The target is the Arp2/3 complex 34 kDa subunit from Eutreptiella gymnastica.

Target sequence: MAVPENLIVNLTFNPPELSILGSIKQGTLDKLMEKLQAHLPQATSSSPGQKSVLEFTYSDSPPHWYAKLPSAYCNEELGQSQFMLIIIDALEHGSEVGGSDWKLKASDAHNHDDSKVTYKFFFVQKV

Starting nanobody sequence: DVQLVESGGGVVQPGGSLRLSCVASGYDFSIFDTGWYRQAPGKEREKVAHIGDDDKTDYADSAKGRFTISRDESKNTVYLQMNSLRPEDTAAYYCRASLRRAKLDYWGQGTLVTVSS

Predicted structure:
Amino acid sequence: MAVPENLIVNLTFNPPELSILGSIKQGTLDKLMEKLQAHLPQATSSSPGQKSVLEFTYSDSPPHWYAKLPSAYCNEELGQSQFMLIIIDALEHGSEVGGSDWKLKASDAHNHDDSKVTYKFFFVQKV
Amino acid sequence: DVQLVESGGGVVQPGGSLRLSCVASGYDFSIFDTGWYRQAPGKEREKVAHIGDDDKTDYADSAKGRFTISRDESKNTVYLQMNSLRPEDTAAYYCRASLRRAKLDYWGQGTLVTVSS
């Protein structure tokens, strides 16, 4: 009997930071990276694009993927919404690239004192 | 800290079968690409079978039709079912797990398979 898993995405602006906690498959992560990378020029204002390569690192305490876009700022609400739509679409259609489809169940936002905002997206594995 | 432990090796007659197991500990094995490799005395280590985290499989020509790689995510285990064994399959068999995006690569200590005529 398959038990649905949970997955949490933390998305912080600014600069954009992304963490993914949960069993995201590498094909889903690759597609997410590809789509985000393709939309960086439209979604962010940044210095010359040579340094705006999206790279995830993996840690095992706790297990998670992490990416930061240190030379990019996403100040426009539409640009932030584009980031969010890309993330949600990639996770909800993971089966297209050999992963799971993750269903968005909840979201939350936390303001930090230094004008950073972290958005949390809560997904449940579609089994 | 990821550890891979192989089991299921042994001595078997030609035409026989063995099932190798690779159990991972440390974290969720289901996101790794996993494979079996072997090294016979005096030879280079060679790929035998591979299963991606997307469950797509790939086999060396020498293994096609005889060996099957599979994964049980609930047990954090990858298997190699070896049928119709031949003396040339005699080797140390190693489990490999990798996370290509992070360039992480883990190997087990190996399990011996001997096919005696």

Every structure and outcome here is a computed prediction about the interface, and none has been measured in a laboratory.

The first step swaps D53Q and L99F into the nanobody (numbered sequentially along the chain), and the variant underperforms in silico by a wide margin. In the starting design, D53 of CDR2 lies against target K25 and Q26, with hydrogen bonds involving the backbone. L99 of CDR3 rests on target Q26, Y58 and W65. Both replacements are larger and may crowd these sites, but the variant has no reliable docked structure to inspect. The starting design remains the parent, the best design so far, on which the next step builds.

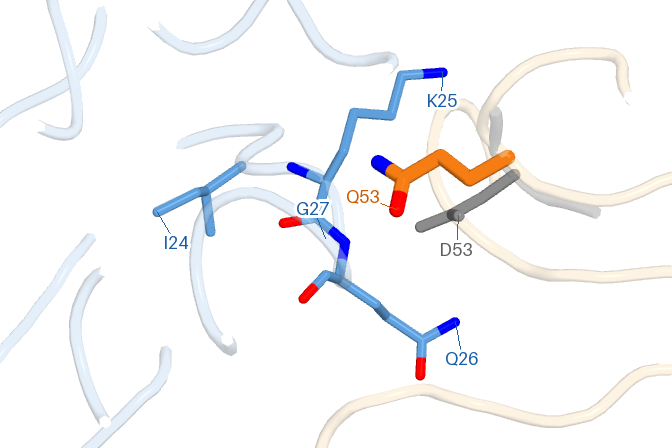
D53Q overlaid on the parent's pose near target I24, K25, Q26 and G27, with the old side chain gray, the new one orange and target residues blue. Throughout, dashed lines are the polar contacts of just the one model drawn; only those that persist from model to model count as bonds in the text.

Next come F32Y in CDR1 and D54W in CDR2, which together are predicted to be strongly deleterious. Binder F32 only grazes target Q26, while D54 sits against target G98. Tyrosine adds just a hydroxyl, whereas tryptophan puts a large ring system in place of a small acid, so the second swap is the likelier cause. The variant cannot be placed with confidence and is dropped.

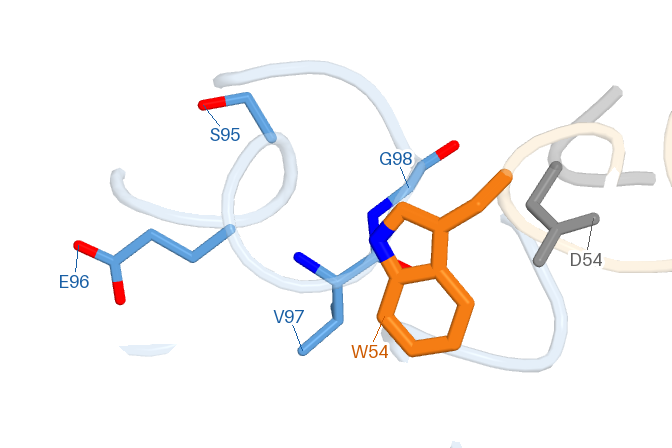
D54W beside target S95, E96, V97 and G98.

Pairing D53E with R100S is predicted to destabilize the complex severely. R100 of CDR3 lies along target Q26, makes a backbone hydrogen bond to it, and forms a salt bridge with D30 in the same target helix. Serine cannot make that bridge. Glutamate keeps the charge of D53 but moves it one carbon farther out. Either could explain why no dependable pose emerges.

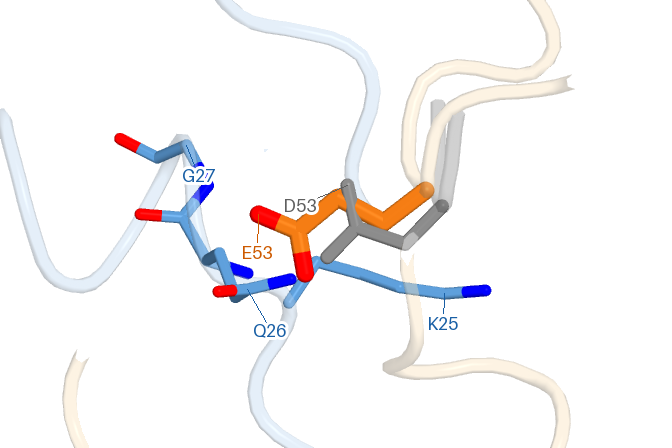
D53E superimposed on the parent's pose, with target K25, Q26 and G27.

With S30Y, D53M and R100Y, the design again falls far below the parent in silico. Binder S30, in CDR1, has a backbone hydrogen bond with target K25. The swaps add bulk there, remove the carboxylate at 53 and take away the positive partner of target D30. This plausibly unsettles the polar contacts around the start of the target helix, and the docking becomes uncertain.

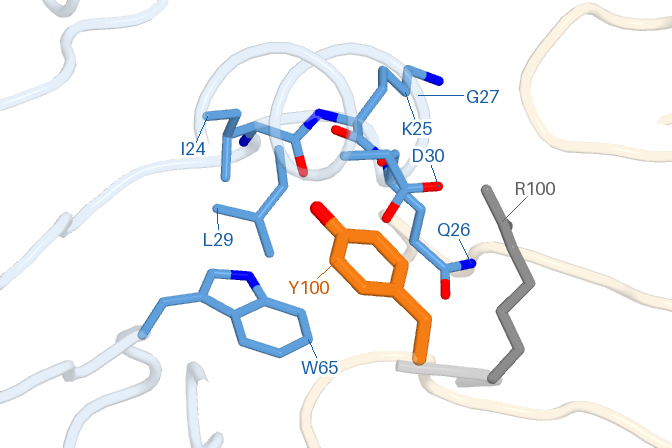
R100Y laid onto the parent's pose near target Q26, G27, L29, D30 and W65.

The combination I31N, D53T and A102F is predicted to be highly deleterious. I31 of CDR1 touches target S23 and makes a backbone hydrogen bond to Q26, and A102 of CDR3 sits against target W65. Asparagine gives up a hydrophobic side chain, threonine gives up a charge, and phenylalanine needs much more room than alanine. Without a trustworthy pose, these effects cannot be separated.

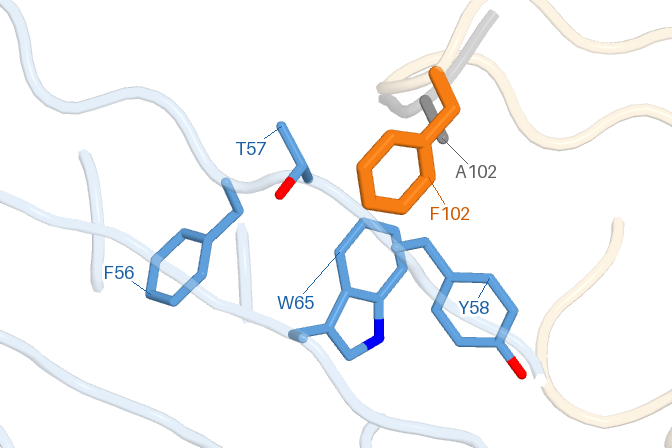
A102F overlaid on the parent's pose beside target F56, T57, Y58 and W65.

D53L with A102Y also underperforms heavily in silico, leaving no convincing complex. Leucine is about the size of aspartate, but its side chain cannot hydrogen bond to the backbone of target Q26. A tyrosine at 102 could in principle stack on target W65, though only if there is space where the alanine methyl sits. The starting design is still the parent.

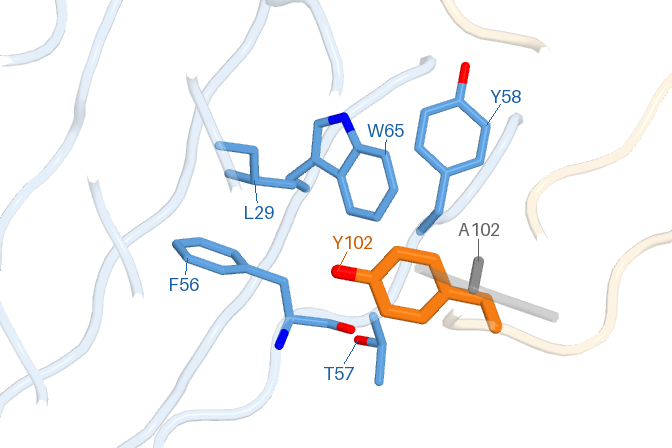
A102Y on the parent's pose, with target L29, F56, T57, Y58 and W65.

The next step makes Y27Q and R101V, and the pair is predicted to stabilize the complex. In CDR1, Y27 lies on target Y58 and P63; Q27 keeps the contact with Y58 and adds a hydrogen bond to it. In CDR3, R101 forms a salt bridge with target D30 and rests on M33 and W65. V101 gives up the bridge, keeps the backbone hydrogen bond to Q26, and nestles among Q26, L29, M33 and W65. A compact nonpolar side chain probably suits this largely hydrophobic patch, though either swap could carry the gain.

Elsewhere, binder D28 loses both its hydrogen bond to target S23 and its unfavorable closeness to E5, and binder E73 loses a salt bridge with target K25. This variant becomes the parent.

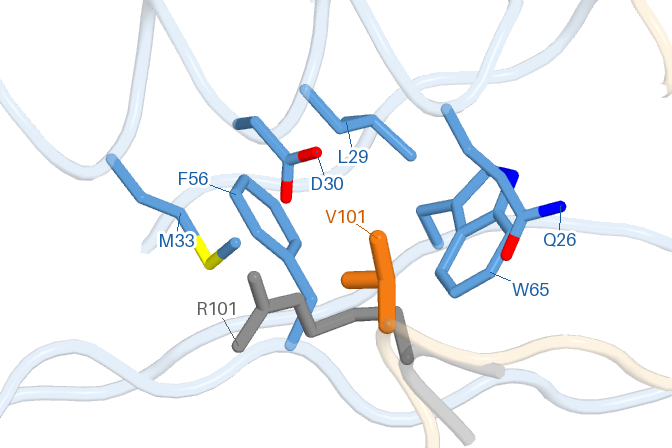
R101V among target Q26, L29, D30, M33, F56 and W65.

On this background, I31V and S98G are predicted to destabilize the complex greatly. Binder I31 now leans on target Y58, and S98 of CDR3 only brushes Q26. Valine removes a single carbon from a packing side chain, while glycine may make CDR3 more flexible. The variant has no reliable pose, and the old contacts alone do not explain so large an effect.

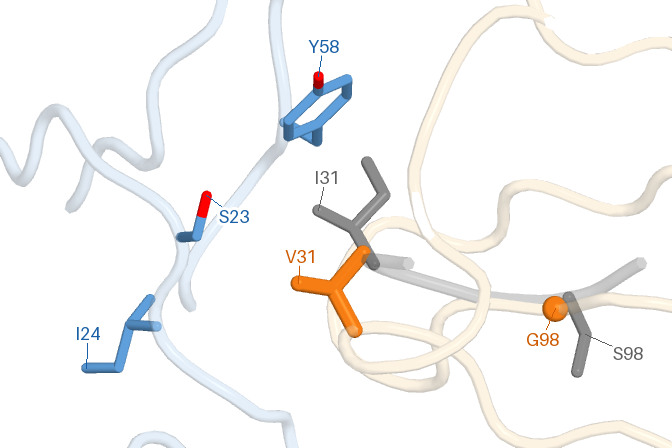
I31V and S98G, shown with target S23, I24 and Y58.

I31E, F32S and D53R together perform far worse than the parent in silico. The first puts a charge where isoleucine meets the ring of target Y58, and the second removes an aromatic side chain that scarcely reaches the target but may support CDR1. The third places a long positive side chain next to target K25, where repulsion is likely. No credible docking is found.

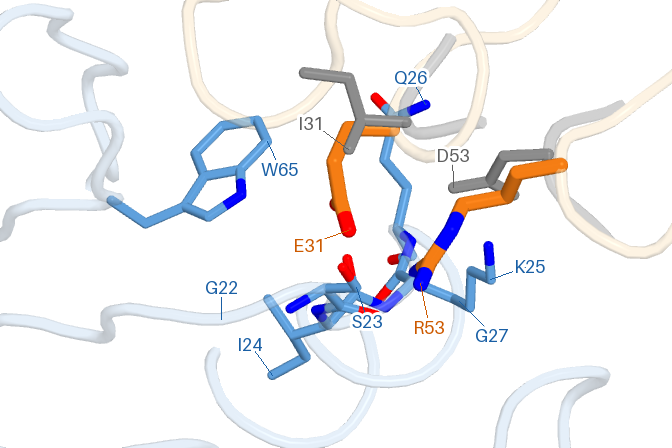
D53R and I31E overlaid on the parent's pose near target G22 to G27 and W65.

For D53S with A102P, the prediction is again strongly deleterious, with no settled pose. Serine is small and polar, but it lacks the charge and reach that aspartate brings to target K25 and Q26. Proline removes a backbone NH and restricts CDR3 where it meets target W65. Excess bulk is therefore unlikely to be the whole story at these positions.

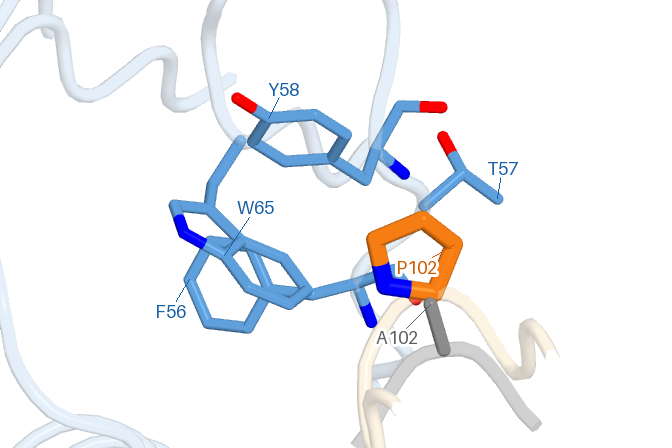
A102P superimposed on the parent's pose beside target F56, T57, Y58 and W65.

Swapping in D28Y and L104R gives a design that outperforms the parent in silico. D28 of CDR1 has no consistent contact in the parent, whereas Y28 spreads over target G22, S23 and P63. Such small loop residues can offer a shallow surface for an aromatic ring. In CDR3, L104 only skims target Y58, while R104 hydrogen bonds to its backbone.

Binder Q27 also gains contact with target P63, and I31 with W65, although framework R71 comes near the like charge of target K25. Both swaps add contacts, so the credit cannot be divided. Both pass into the new parent.

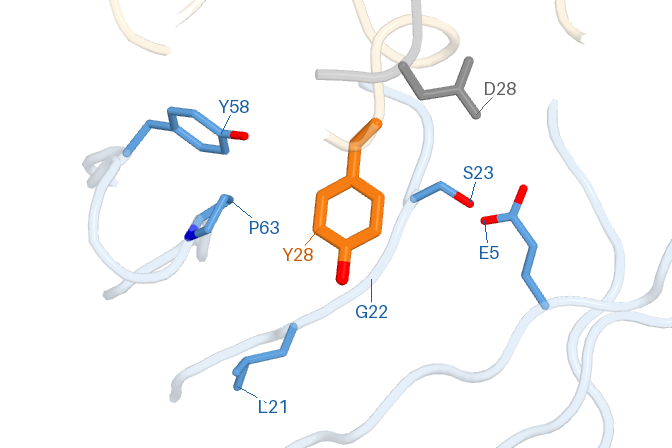
D28Y, with the old binder laid onto the new pose, near target E5, L21, G22, S23, Y58 and P63.

The following step combines F32Y, D54N and the reversion R104L, and is predicted to be beneficial. Y32 lightly touches target Y58 as well as Q26. N54 lets go of target G98, and L104 trades the backbone hydrogen bond for a glancing contact with Y58. These contacts do not explain the gain. They do show that the R104 bond is dispensable in this combination, and the tolerance of Y32 points to D54W as the earlier problem. All three swaps are carried forward.

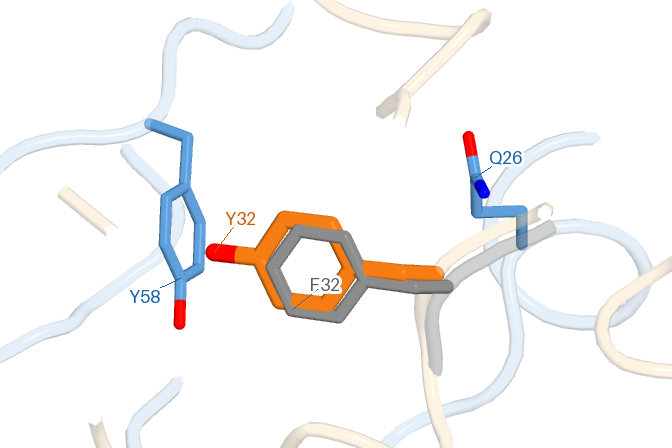
F32Y next to target Q26 and Y58.

Y28W and D53Y are predicted to destabilize the new parent's complex sharply. Tryptophan enlarges the ring that covers target G22, S23 and P63, and tyrosine replaces the short acid at target K25 and Q26. No confident placement results. Since every variant lacking D53 has fared this way, the step says little about tryptophan at 28.

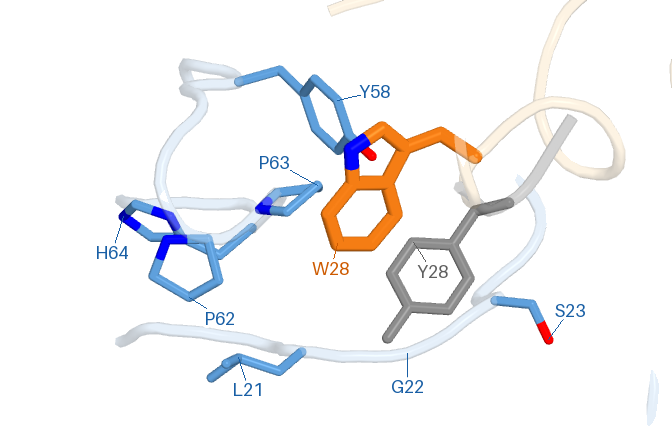
Y28W overlaid on the parent's pose near target L21, G22, S23, Y58, P62, P63 and H64.

A variant with Y28G, I31L and L99Y underperforms badly in silico and has no dependable pose. Glycine removes the ring at 28 altogether. Binder I31 in this parent contacts target S23, Y58 and W65, and L99 shares the latter two. Changing the branching of one and the size of the other may spoil their joint fit against these aromatic residues, even though D53 is intact.

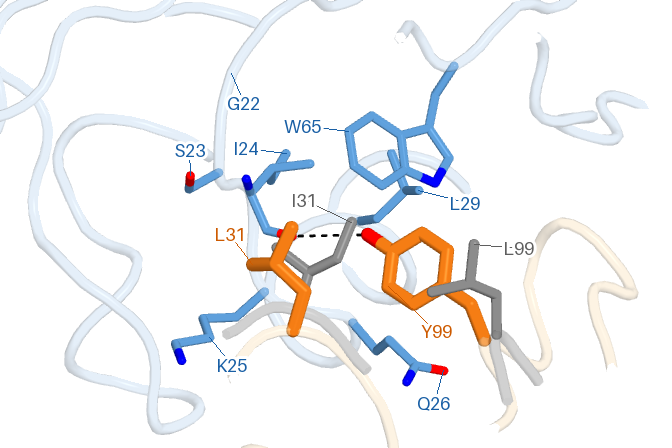
I31L and L99Y, with target G22 to Q26, L29 and W65.

D33W, R100H and V101I are predicted to be deleterious, though less severely, and the binder stays docked. Position 33 of CDR1 makes only marginal contact with target Q26 before and after. H100 replaces the salt bridge to target D30 with hydrogen bonds to Q26 and D30. I101 keeps the valine's contacts and also reaches L29 and D30. Added contacts need not mean a better design: the lost charge pair may outweigh them, or the larger residues may fit less well. The parent is kept.

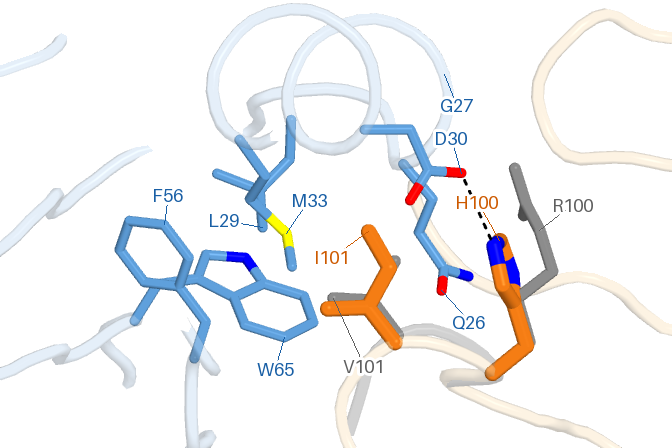
V101I and R100H among target Q26, G27, L29, D30, M33, F56 and W65.

Combining Q27T with D53Y brings a large predicted destabilization. Binder Q27 rests on target P63, which a shorter, branched threonine may not reach. Tyrosine at 53 again accompanies an uncertain docking, now with a different partner swap, which strengthens the suspicion that it cannot stand in for aspartate at target K25 and Q26.

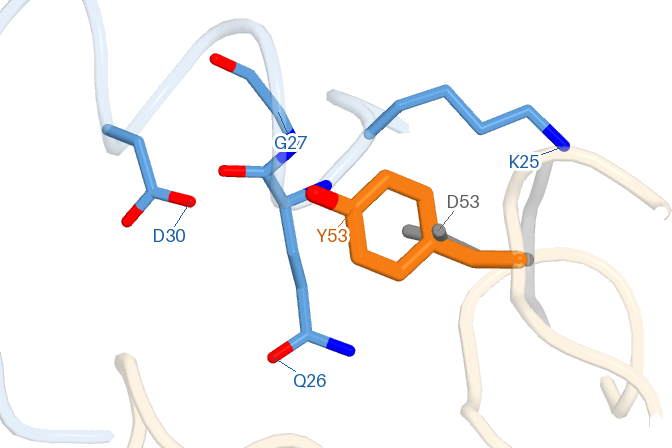
D53Y laid onto the parent's pose beside target K25, Q26, G27 and D30.

I31V and D53E, both conservative swaps, are predicted to be strongly deleterious and yield no reliable complex. Valine shortens the side chain lying on target S23, Y58 and W65, and glutamate lengthens the one bonded to the backbone of Q26. Each has already appeared in another poor variant. The likely lesson is that exact length matters at one or both sites, beyond hydrophobicity or charge.

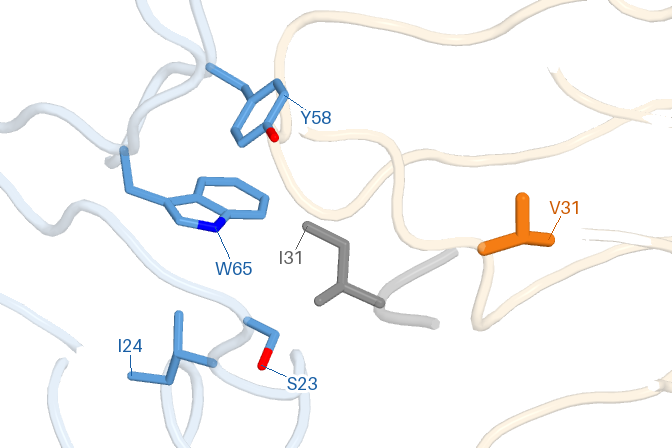
I31V superimposed on the parent's pose near target S23, I24, Y58 and W65.

With Y28A, V101R and L104K, the design underperforms the parent by a wide margin in silico, although it stays docked. A28 loses the tyrosine's hold on target G22, S23 and P63. R101 restores the salt bridge to D30 and still touches M33 and W65, but loses the packing and backbone hydrogen bond at Q26. K104, like leucine, hardly reaches Y58.

Binder I31 also slips off target W65. New hydrogen bonds from binder Q27 to target Y58 and from R100 to Q26, and added packing of D53 on Q26, do not compensate. The result is consistent with Y28 and V101 having contributed to the earlier gains.

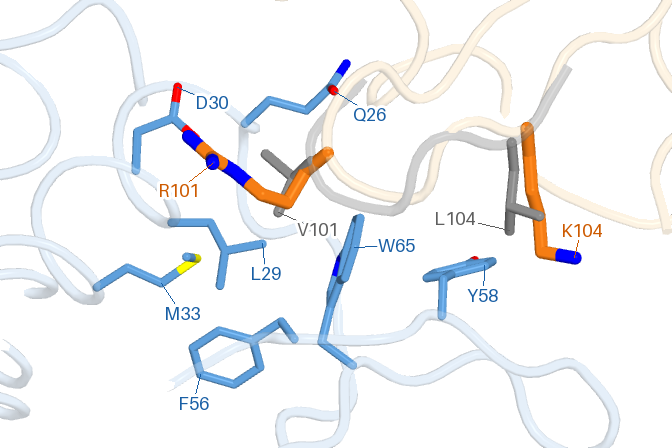
V101R and L104K, with target Q26, L29, D30, M33, F56, Y58 and W65.

The best design overall is the parent carrying Y27Q, D28Y, F32Y, D54N and R101V, with leucine restored at 104. It far outperforms the starting nanobody in silico, and its interface is predicted with moderate confidence.

Final sequence: DVQLVESGGGVVQPGGSLRLSCVASGQYFSIYDTGWYRQAPGKEREKVAHIGDNDKTDYADSAKGRFTISRDESKNTVYLQMNSLRPEDTAAYYCRASLRVAKLDYWGQGTLVTVSS

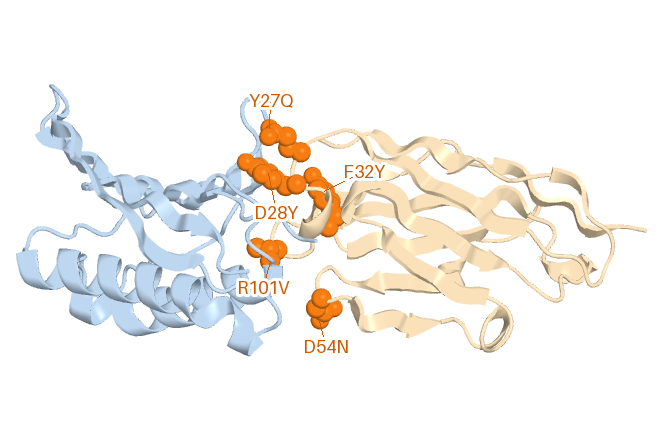
The whole final complex, with the target pale blue, the binder pale orange and side chains that differ from the start as orange spheres.

The predictions favor a binder that combines polar contacts around target K25, Q26 and D30 with closely fitted nonpolar packing on Y58, W65 and M33. On the polar side, they favor aspartate at binder position 53 and arginine at 100 to pair with target D30. Backbone hydrogen bonds involving binder 30, 31, 100 and 101, and the salt bridge from E73 to target K25, complete this region. On the nonpolar side, they favor isoleucine at 31, leucine at 99, valine at 101 and alanine at 102. Tyrosine at 28 covers the target's G22, S23 and P63, with glutamine at 27 beside it.

The predictions argue against replacing D53 or I31, even conservatively, against aromatic rings at 99 or 102 and tryptophan at 54, and against stripping the ring from 28 or returning arginine to 101. Because swaps always came in groups, these preferences are inferences. The most consistent is to keep a short acid at 53, against the start of the target's helix.